Substitutions in a nanobody against an Acidianus Brix domain-containing protein

The target, a Brix domain-containing protein from Acidianus: MEEEKIARLLINLFPPQEKENLNIFVHKNEFIVINADLSNKKIRKYKGKVIKSKIVFSSERGPQLSINTRHIKNTLMPNKIGEFKEYSVWTSSNNKEPFILPLYELVKE

The starting nanobody, numbered sequentially along its chain: QVQLQESGGGLVQAGGSLRLSCAASGSISDDDVVTWYRQAPGKQREWVATMFSADNFNYASSVEGRFTLSRDNAKNTVYLQMNSLKPEDTAVYYCNLITEDGEYWGQGTQVTVSS

Structure prediction before any mutation:
Amino acid sequence: MEEEKIARLLINLFPPQEKENLNIFVHKNEFIVINADLSNKKIRKYKGKVIKSKIVFSSERGPQLSINTRHIKNTLMPNKIGEFKEYSVWTSSNNKEPFILPLYELVKE
Amino acid sequence: QVQLQESGGGLVQAGGSLRLSCAASGSISDDDVVTWYRQAPGKQREWVATMFSADNFNYASSVEGRFTLSRDNAKNTVYLQMNSLKPEDTAVYYCNLITEDGEYWGQGTQVTVSS
């Protein structure tokens, strides 16, 4: 699956209020999503994989979830904002501050 | 259809180690996702660790640094190495496999950590 298609699925998976907070890192079929609500200083990290018709992911402390891609409305288009290590980096078209992403959270040991 | 069998549980003193195995009746692909859960008596089932691929793991904070996932593709087996065990690690441990075709569970293996 193309990395842009994966980014699009992920952006449209989250509630409308959260979409502008999303920074998505994709490599092949694996991903990291950073949901950064900077106004409330609230950051969540999700890690997962796309297995053909399923998205399997978890947050750091949450249970693993599995969602069928058929049920995701692909209304919002992603915007590619760069590269980081082996990842392509994507955000919603509404993200106003793509370069203040907590990218350093991904490099913690 | 895949069948999973956990093994390697038992009684161990605090500070000790155990290695749990999750053996699959068929091949485990690098596209498959293997997850360990545990459940102590009277508690809800708790997520422990997930293997998204041979190089991509996620651990619950309560076990990070003590538990390590690995796999042996020739044996269709995923391992959970549990070090520095504590009495609060006492639980039945369950293996979960998610494939393109479905989700599969093992029967569980008991781990008991004495003080």

Every structure and binding outcome here is a computer prediction, not a measurement.

1. What happens when the starting nanobody, our baseline, takes D32L, T50Y and N58T? The candidate underperforms in silico, with no reliable pose. In the baseline's CDR2, Thr50 hydrogen-bonds to target Gln64, while Asn58 lies against target Lys47 and bonds to target Ser58; CDR1's Asp32 only grazes target Lys49. A bulky tyrosine or shorter threonine could disrupt those bonds, but the effects cannot be separated.

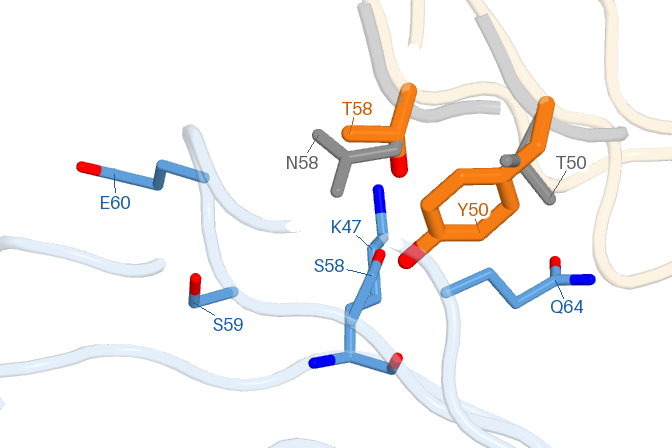
N58T and T50Y on the baseline pose near target Lys47, Ser58 and Gln64, with old side chains gray, new ones orange and target residues blue. The close-ups each come from a single predicted structure, whose polar contacts are dashed; the text follows the consensus of the predictions, so the two can differ.

2. How do D30Y, D31S and E100R fare together? The modelled interface deteriorates, and the pose becomes uncertain. In CDR1, Asp30 had a backbone hydrogen bond to target Lys49, which Asp31 brushed, and CDR3's Glu100 rested against target Lys52. Removing acids and adding an arginine plausibly suits this lysine-rich surface poorly.

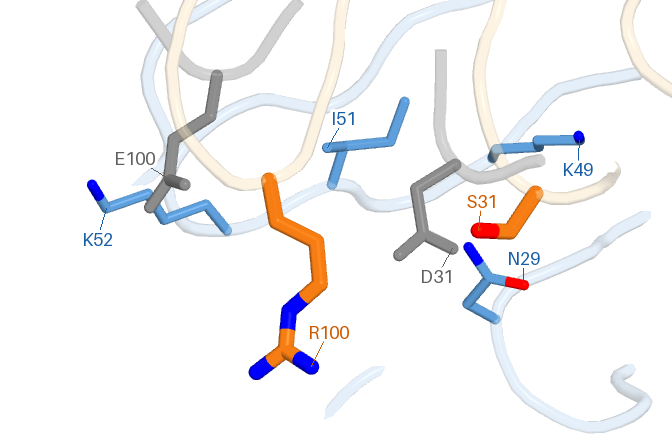
D31S and E100R with target Asn29, Lys49, Ile51 and Lys52.

3. What about E100D alone, which keeps the charge? It underperforms in silico, leaving no dependable pose. Aspartate is one methylene shorter than the glutamate that leans on target Lys52, so reach may matter in this setting, though that need not hold with other neighbors.

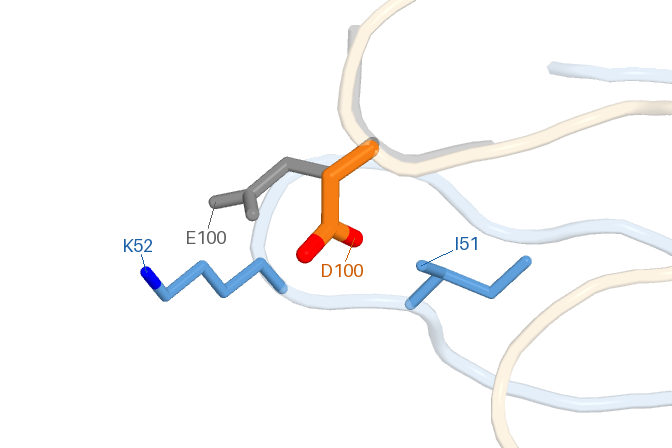
E100D on the baseline pose beside target Ile51 and Lys52.

4. Where do D30V, N56S and N58L take the design? To a modelled interface that deteriorates, with no clear placement. The baseline's Asn56, in CDR2, hydrogen-bonds to target Glu30 and Lys47, and its Asn58 to target Ser58. Leucine has no side-chain group for such a bond, serine may fall short, and valine removes a charge near target Lys49. Any of these could contribute.

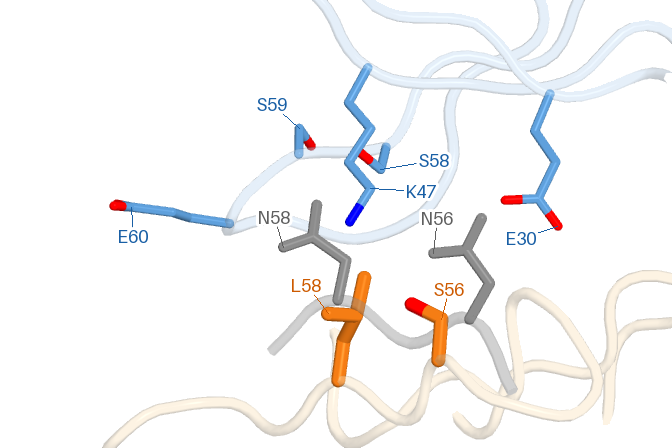
N58L and N56S with target Glu30, Lys47 and Ser58.

5. What follows from F52G, I98V and E100Y? This candidate underperforms in silico and cannot be placed reliably. CDR2's Phe52 normally covers target Lys47, Gly48, Val56 and Phe57, with a backbone bond to target Lys49. Deleting the ring is a likely cost, but the candidate also trims CDR3's Ile98, which meets target Val56, and loses the acid beside target Lys52.

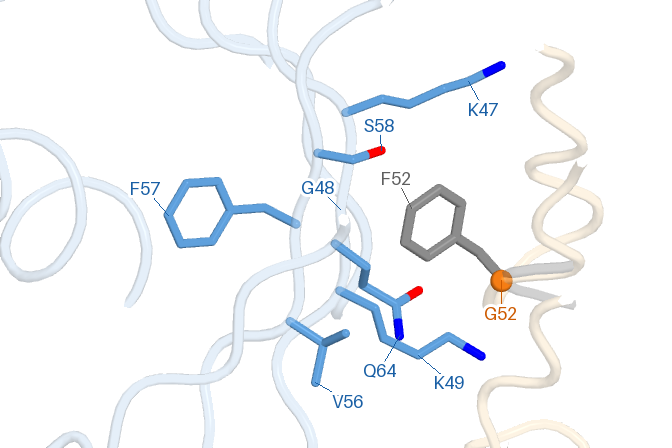
F52G on the baseline pose among target Lys47, Gly48, Lys49, Val56 and Phe57.

6. What does the single substitution V33L do? The modelled interface deteriorates, and no convincing pose emerges. Val33 in CDR1 makes a nonpolar contact with target Ile51. Leucine is also nonpolar but is longer and branches farther out, which suggests that shape matters in this arrangement.

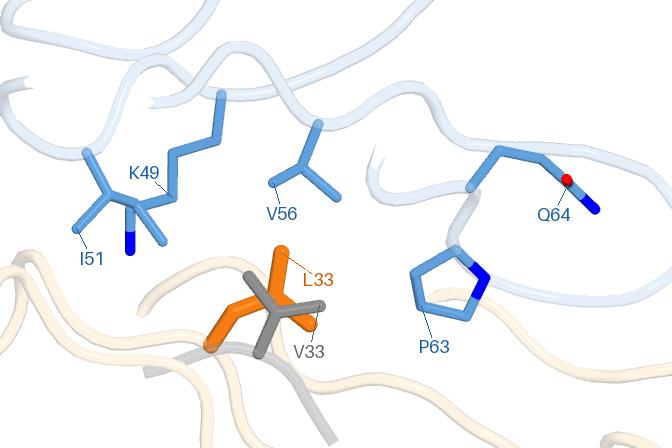
V33L with target Lys49, Ile51 and Val56.

7. How does the nanobody respond to N56W, I98T and E100D? It outperforms the baseline in silico by a wide margin, and all three substitutions carry forward as the new baseline. Trp56 trades asparagine's hydrogen bonds for contact with target Glu30, Ile32, Lys47 and Tyr87, plus a bond to the backbone of target Gly48. A flat ring can cover both isoleucine and the carbon stems of charged residues. Asp100 stays against target Lys52 and adds hydrogen bonds to target Ser53, including its backbone, while Thr98 only skims target Val56 and its neighbors. Elsewhere, framework Trp47 leaves target Arg61 and gains Ser58 and Gln64, binder Thr50 adds close contact with Gln64, and binder Phe52 loses target Phe57. No substitution can take sole credit, and since E100D hurt alone, its effect may depend on context.

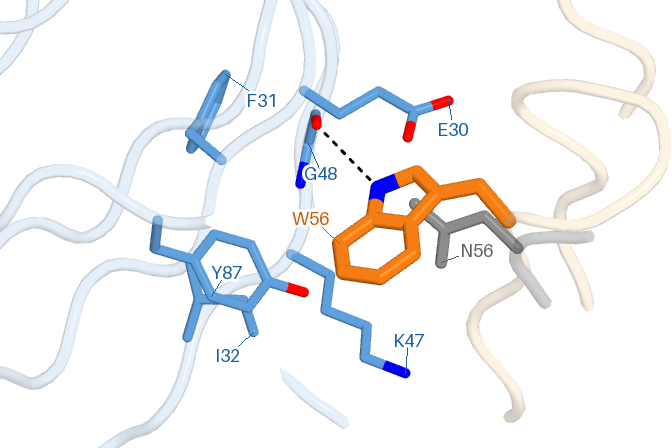
N56W with target Glu30, Ile32, Lys47, Gly48 and Tyr87.

8. What do V33L, F52Y and F57I make of this baseline? The candidate underperforms in silico, and its pose shifts. Leu33 now reaches target Lys49 and Val56 as well as Ile51. Tyr52 keeps the backbone bond to target Lys49, but moves from the Lys47 and Val56 patch toward target Ser58 and Pro63. CDR2's Ile57 lacks the backbone bond that binder Phe57 made to target Lys47, and binder Thr35 and Trp47 both lose target Gln64. The new contacts apparently do not repay these losses.

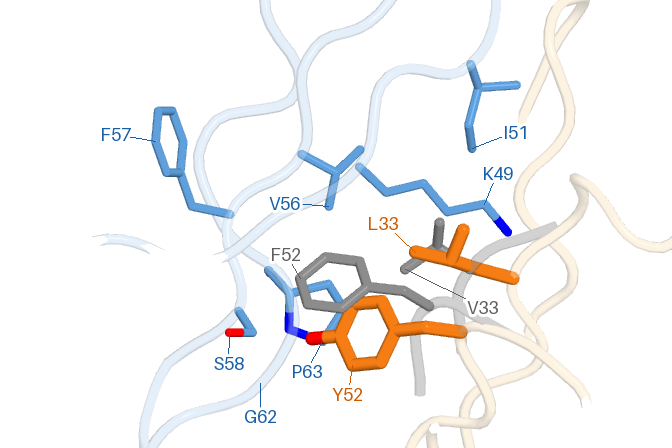
F52Y and V33L with target Lys49, Ile51, Val56, Ser58 and Pro63.

9. And F52Y by itself? The modelled interface deteriorates sharply, with no trustworthy pose. The only addition is a hydroxyl on a ring that sat against target Lys47, Gly48, Lys49 and Val56. That site may lack room or a partner for a polar tip, which would also fit the ring's relocation in the previous candidate.

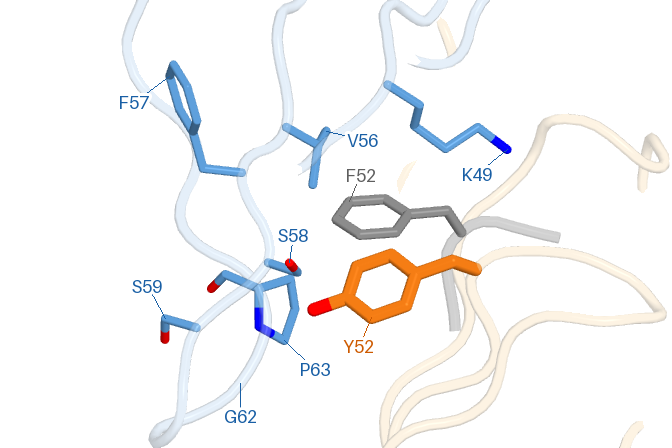
F52Y with target Lys49, Val56, Ser58 and Pro63.

10. What comes of combining V33L, N58D and D101E? The candidate underperforms badly in silico, and its pose is unresolved. Asp101 in CDR3 had no lasting target contact, but binder Asn58 hydrogen-bonded to target Ser58, backbone included. Aspartate lacks the amide's hydrogen-bond donor, which could matter, although V33L, at target Ile51, has already proved unfavorable alone.

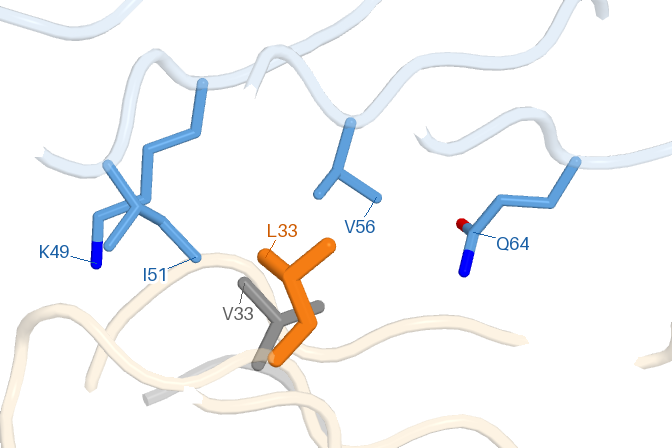
V33L on the baseline pose near target Lys49, Ile51 and Val56.

11. What is the effect of W56N, F57L and D100E? A steep deterioration of the modelled interface, without a reliable pose. Two starting residues return, giving up the ring against target Ile32 and Lys47 and the aspartate that bonded to target Ser53. Those features may be valuable, but F57L also alters a residue whose backbone holds target Lys47, so the cause stays open.

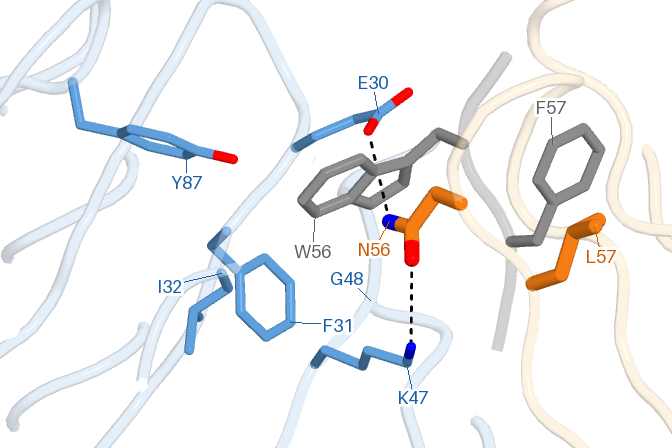
W56N and F57L with target Glu30, Ile32, Lys47 and Tyr87.

12. How does D32E, which lengthens a CDR1 acid, turn out? It underperforms heavily in silico, and no clear pose survives. Asp32 makes only glancing contact with target Lys49, so the contacts do not explain this. Perhaps it helps shape its own loop.

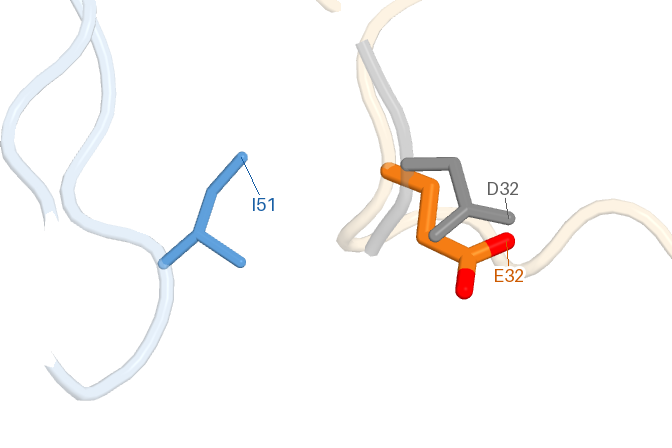
D32E with target Ile51.

13. What happens with T50S, S53Y and G102E? The modelled interface deteriorates greatly, leaving the placement in doubt. Serine at 50 keeps a hydroxyl but drops a methyl beside target Gln64. Tyrosine is far larger than the binder's Ser53, which hydrogen-bonds from CDR2 to target Glu30. Glutamate adds bulk where CDR3's Gly102 just brushed target Lys54. Each is a plausible cost, and none is isolated.

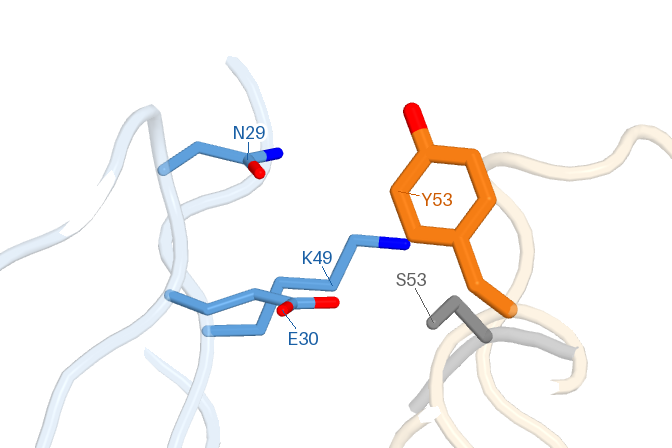
S53Y on the baseline pose near target Asn29, Glu30 and Lys49.

14. Where does CDR2 stand after T50L, F52L and Y59V? This candidate greatly underperforms in silico and has no credible pose. Leucine cannot reproduce Thr50's hydroxyl bond to target Gln64, nor Phe52's flat face over target Gly48 and Val56. Tyr59 had only marginal contact with target Glu60. Nonpolar bulk alone seems insufficient, though the blame cannot be divided.

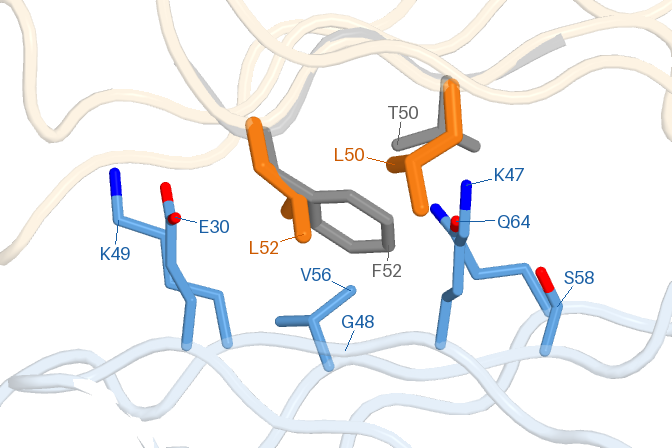
F52L and T50L on the baseline pose with target Lys47, Gly48, Val56 and Gln64.

15. What results from V33L, S53F and F57L? The modelled interface deteriorates markedly, and the nanobody adopts a different pose. Leu33 meets target Ile34 instead of Ile51. Phe53, unable to make serine's side-chain bond to target Glu30, lies against target Phe84, Lys85 and Tyr87, while Leu57 makes no steady contact. These new contacts appear a poor exchange for the earlier network.

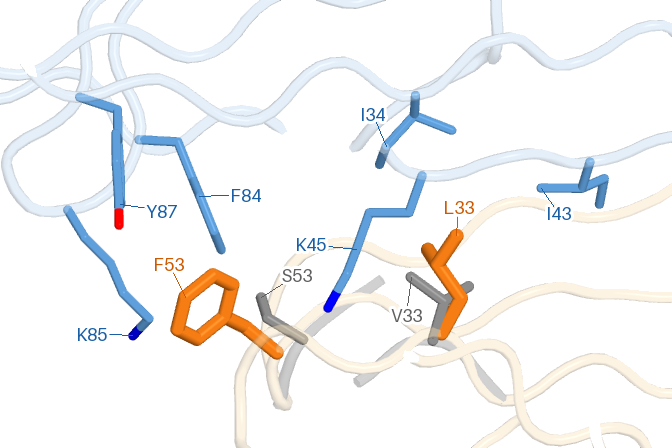
S53F and V33L, with the old binder laid onto the new pose, near target Ile34, Phe84, Lys85 and Tyr87.

16. How do D31F, V33L and W56I compare with the baseline? They underperform severely in silico, with no settled pose. Isoleucine is hydrophobic but lacks the broad face that Trp56 spread over target Glu30, Ile32, Lys47 and Tyr87. The candidate also loses an acid near target Lys49 and carries Leu33 again, so position 56 may be only part of the story.

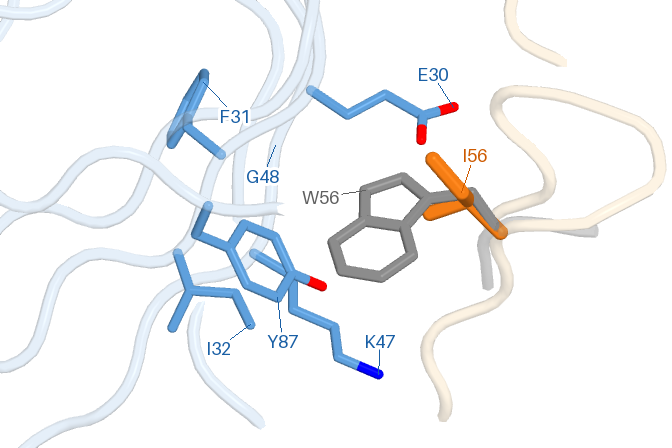
W56I on the baseline pose with target Glu30, Ile32, Lys47 and Tyr87.

17. What does W56F do on its own? The candidate outperforms the baseline in silico, and the substitution is kept. Phe56 retains contact with target Glu30, Ile32 and Lys47, but gives up target Tyr87 and the hydrogen bond to the Gly48 backbone. Those interactions therefore seem dispensable. The contacts alone do not explain the gain, though a smaller ring may seat more easily.

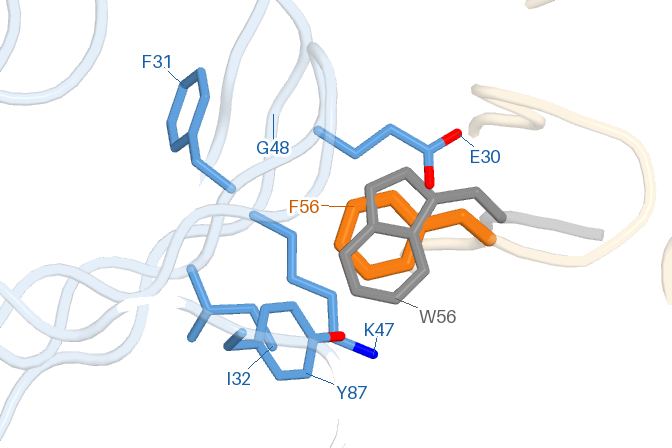
W56F with target Glu30, Ile32, Lys47, Gly48 and Tyr87.

The best design overall carries N56F, I98T and E100D relative to the start, which it far outperforms in silico, with a confidently predicted interface.

Its sequence: QVQLQESGGGLVQAGGSLRLSCAASGSISDDDVVTWYRQAPGKQREWVATMFSADFFNYASSVEGRFTLSRDNAKNTVYLQMNSLKPEDTAVYYCNLTTDDGEYWGQGTQVTVSS

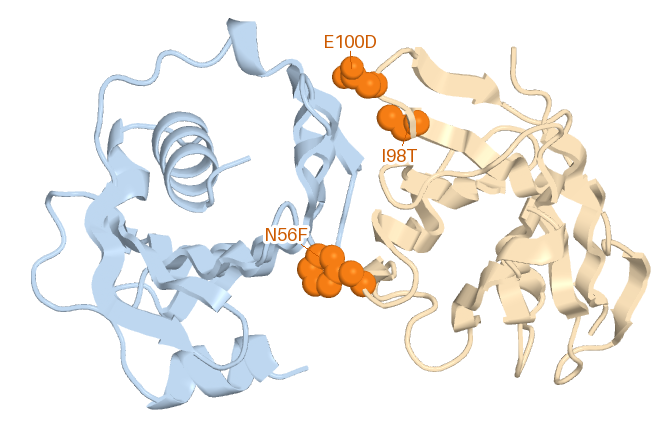
The whole final complex, with the target pale blue, the binder pale orange and side chains that differ from the start as orange spheres.

So what does this target want from a binder? The predictions favor phenylalanines in CDR2 lying against its strands: one at 52 over target Lys47, Gly48, Lys49 and Val56, and one at 56 against target Glu30, Ile32 and Lys47. Compact Val33 meets target Ile51, and framework Trp47 covers target Ser58, Glu60, Gly62 and Gln64.

Around these, the favored design has small polar side chains: binder Thr35 and Thr50 for target Gln64, binder Ser53 for target Glu30, and binder Asn58 for target Ser58. Binder Asp100 engages the target's Lys52 and Ser53 loop, though it is favored only in a combination that includes Thr98 and a ring at 56. The backbones of binder Asp30, Phe57, Ser61 and Thr99 add hydrogen bonds to target Lys49, Lys47, Glu60 and Lys54, respectively.

The clearest things to avoid, judging by single substitutions, are tyrosine at 52, leucine at 33 and glutamate at 32. Less certainly, because they were tested in groups, the predictions also disfavor bulk at 50 or 53, replacing Phe57 or Asn58, and stripping acids from CDR1.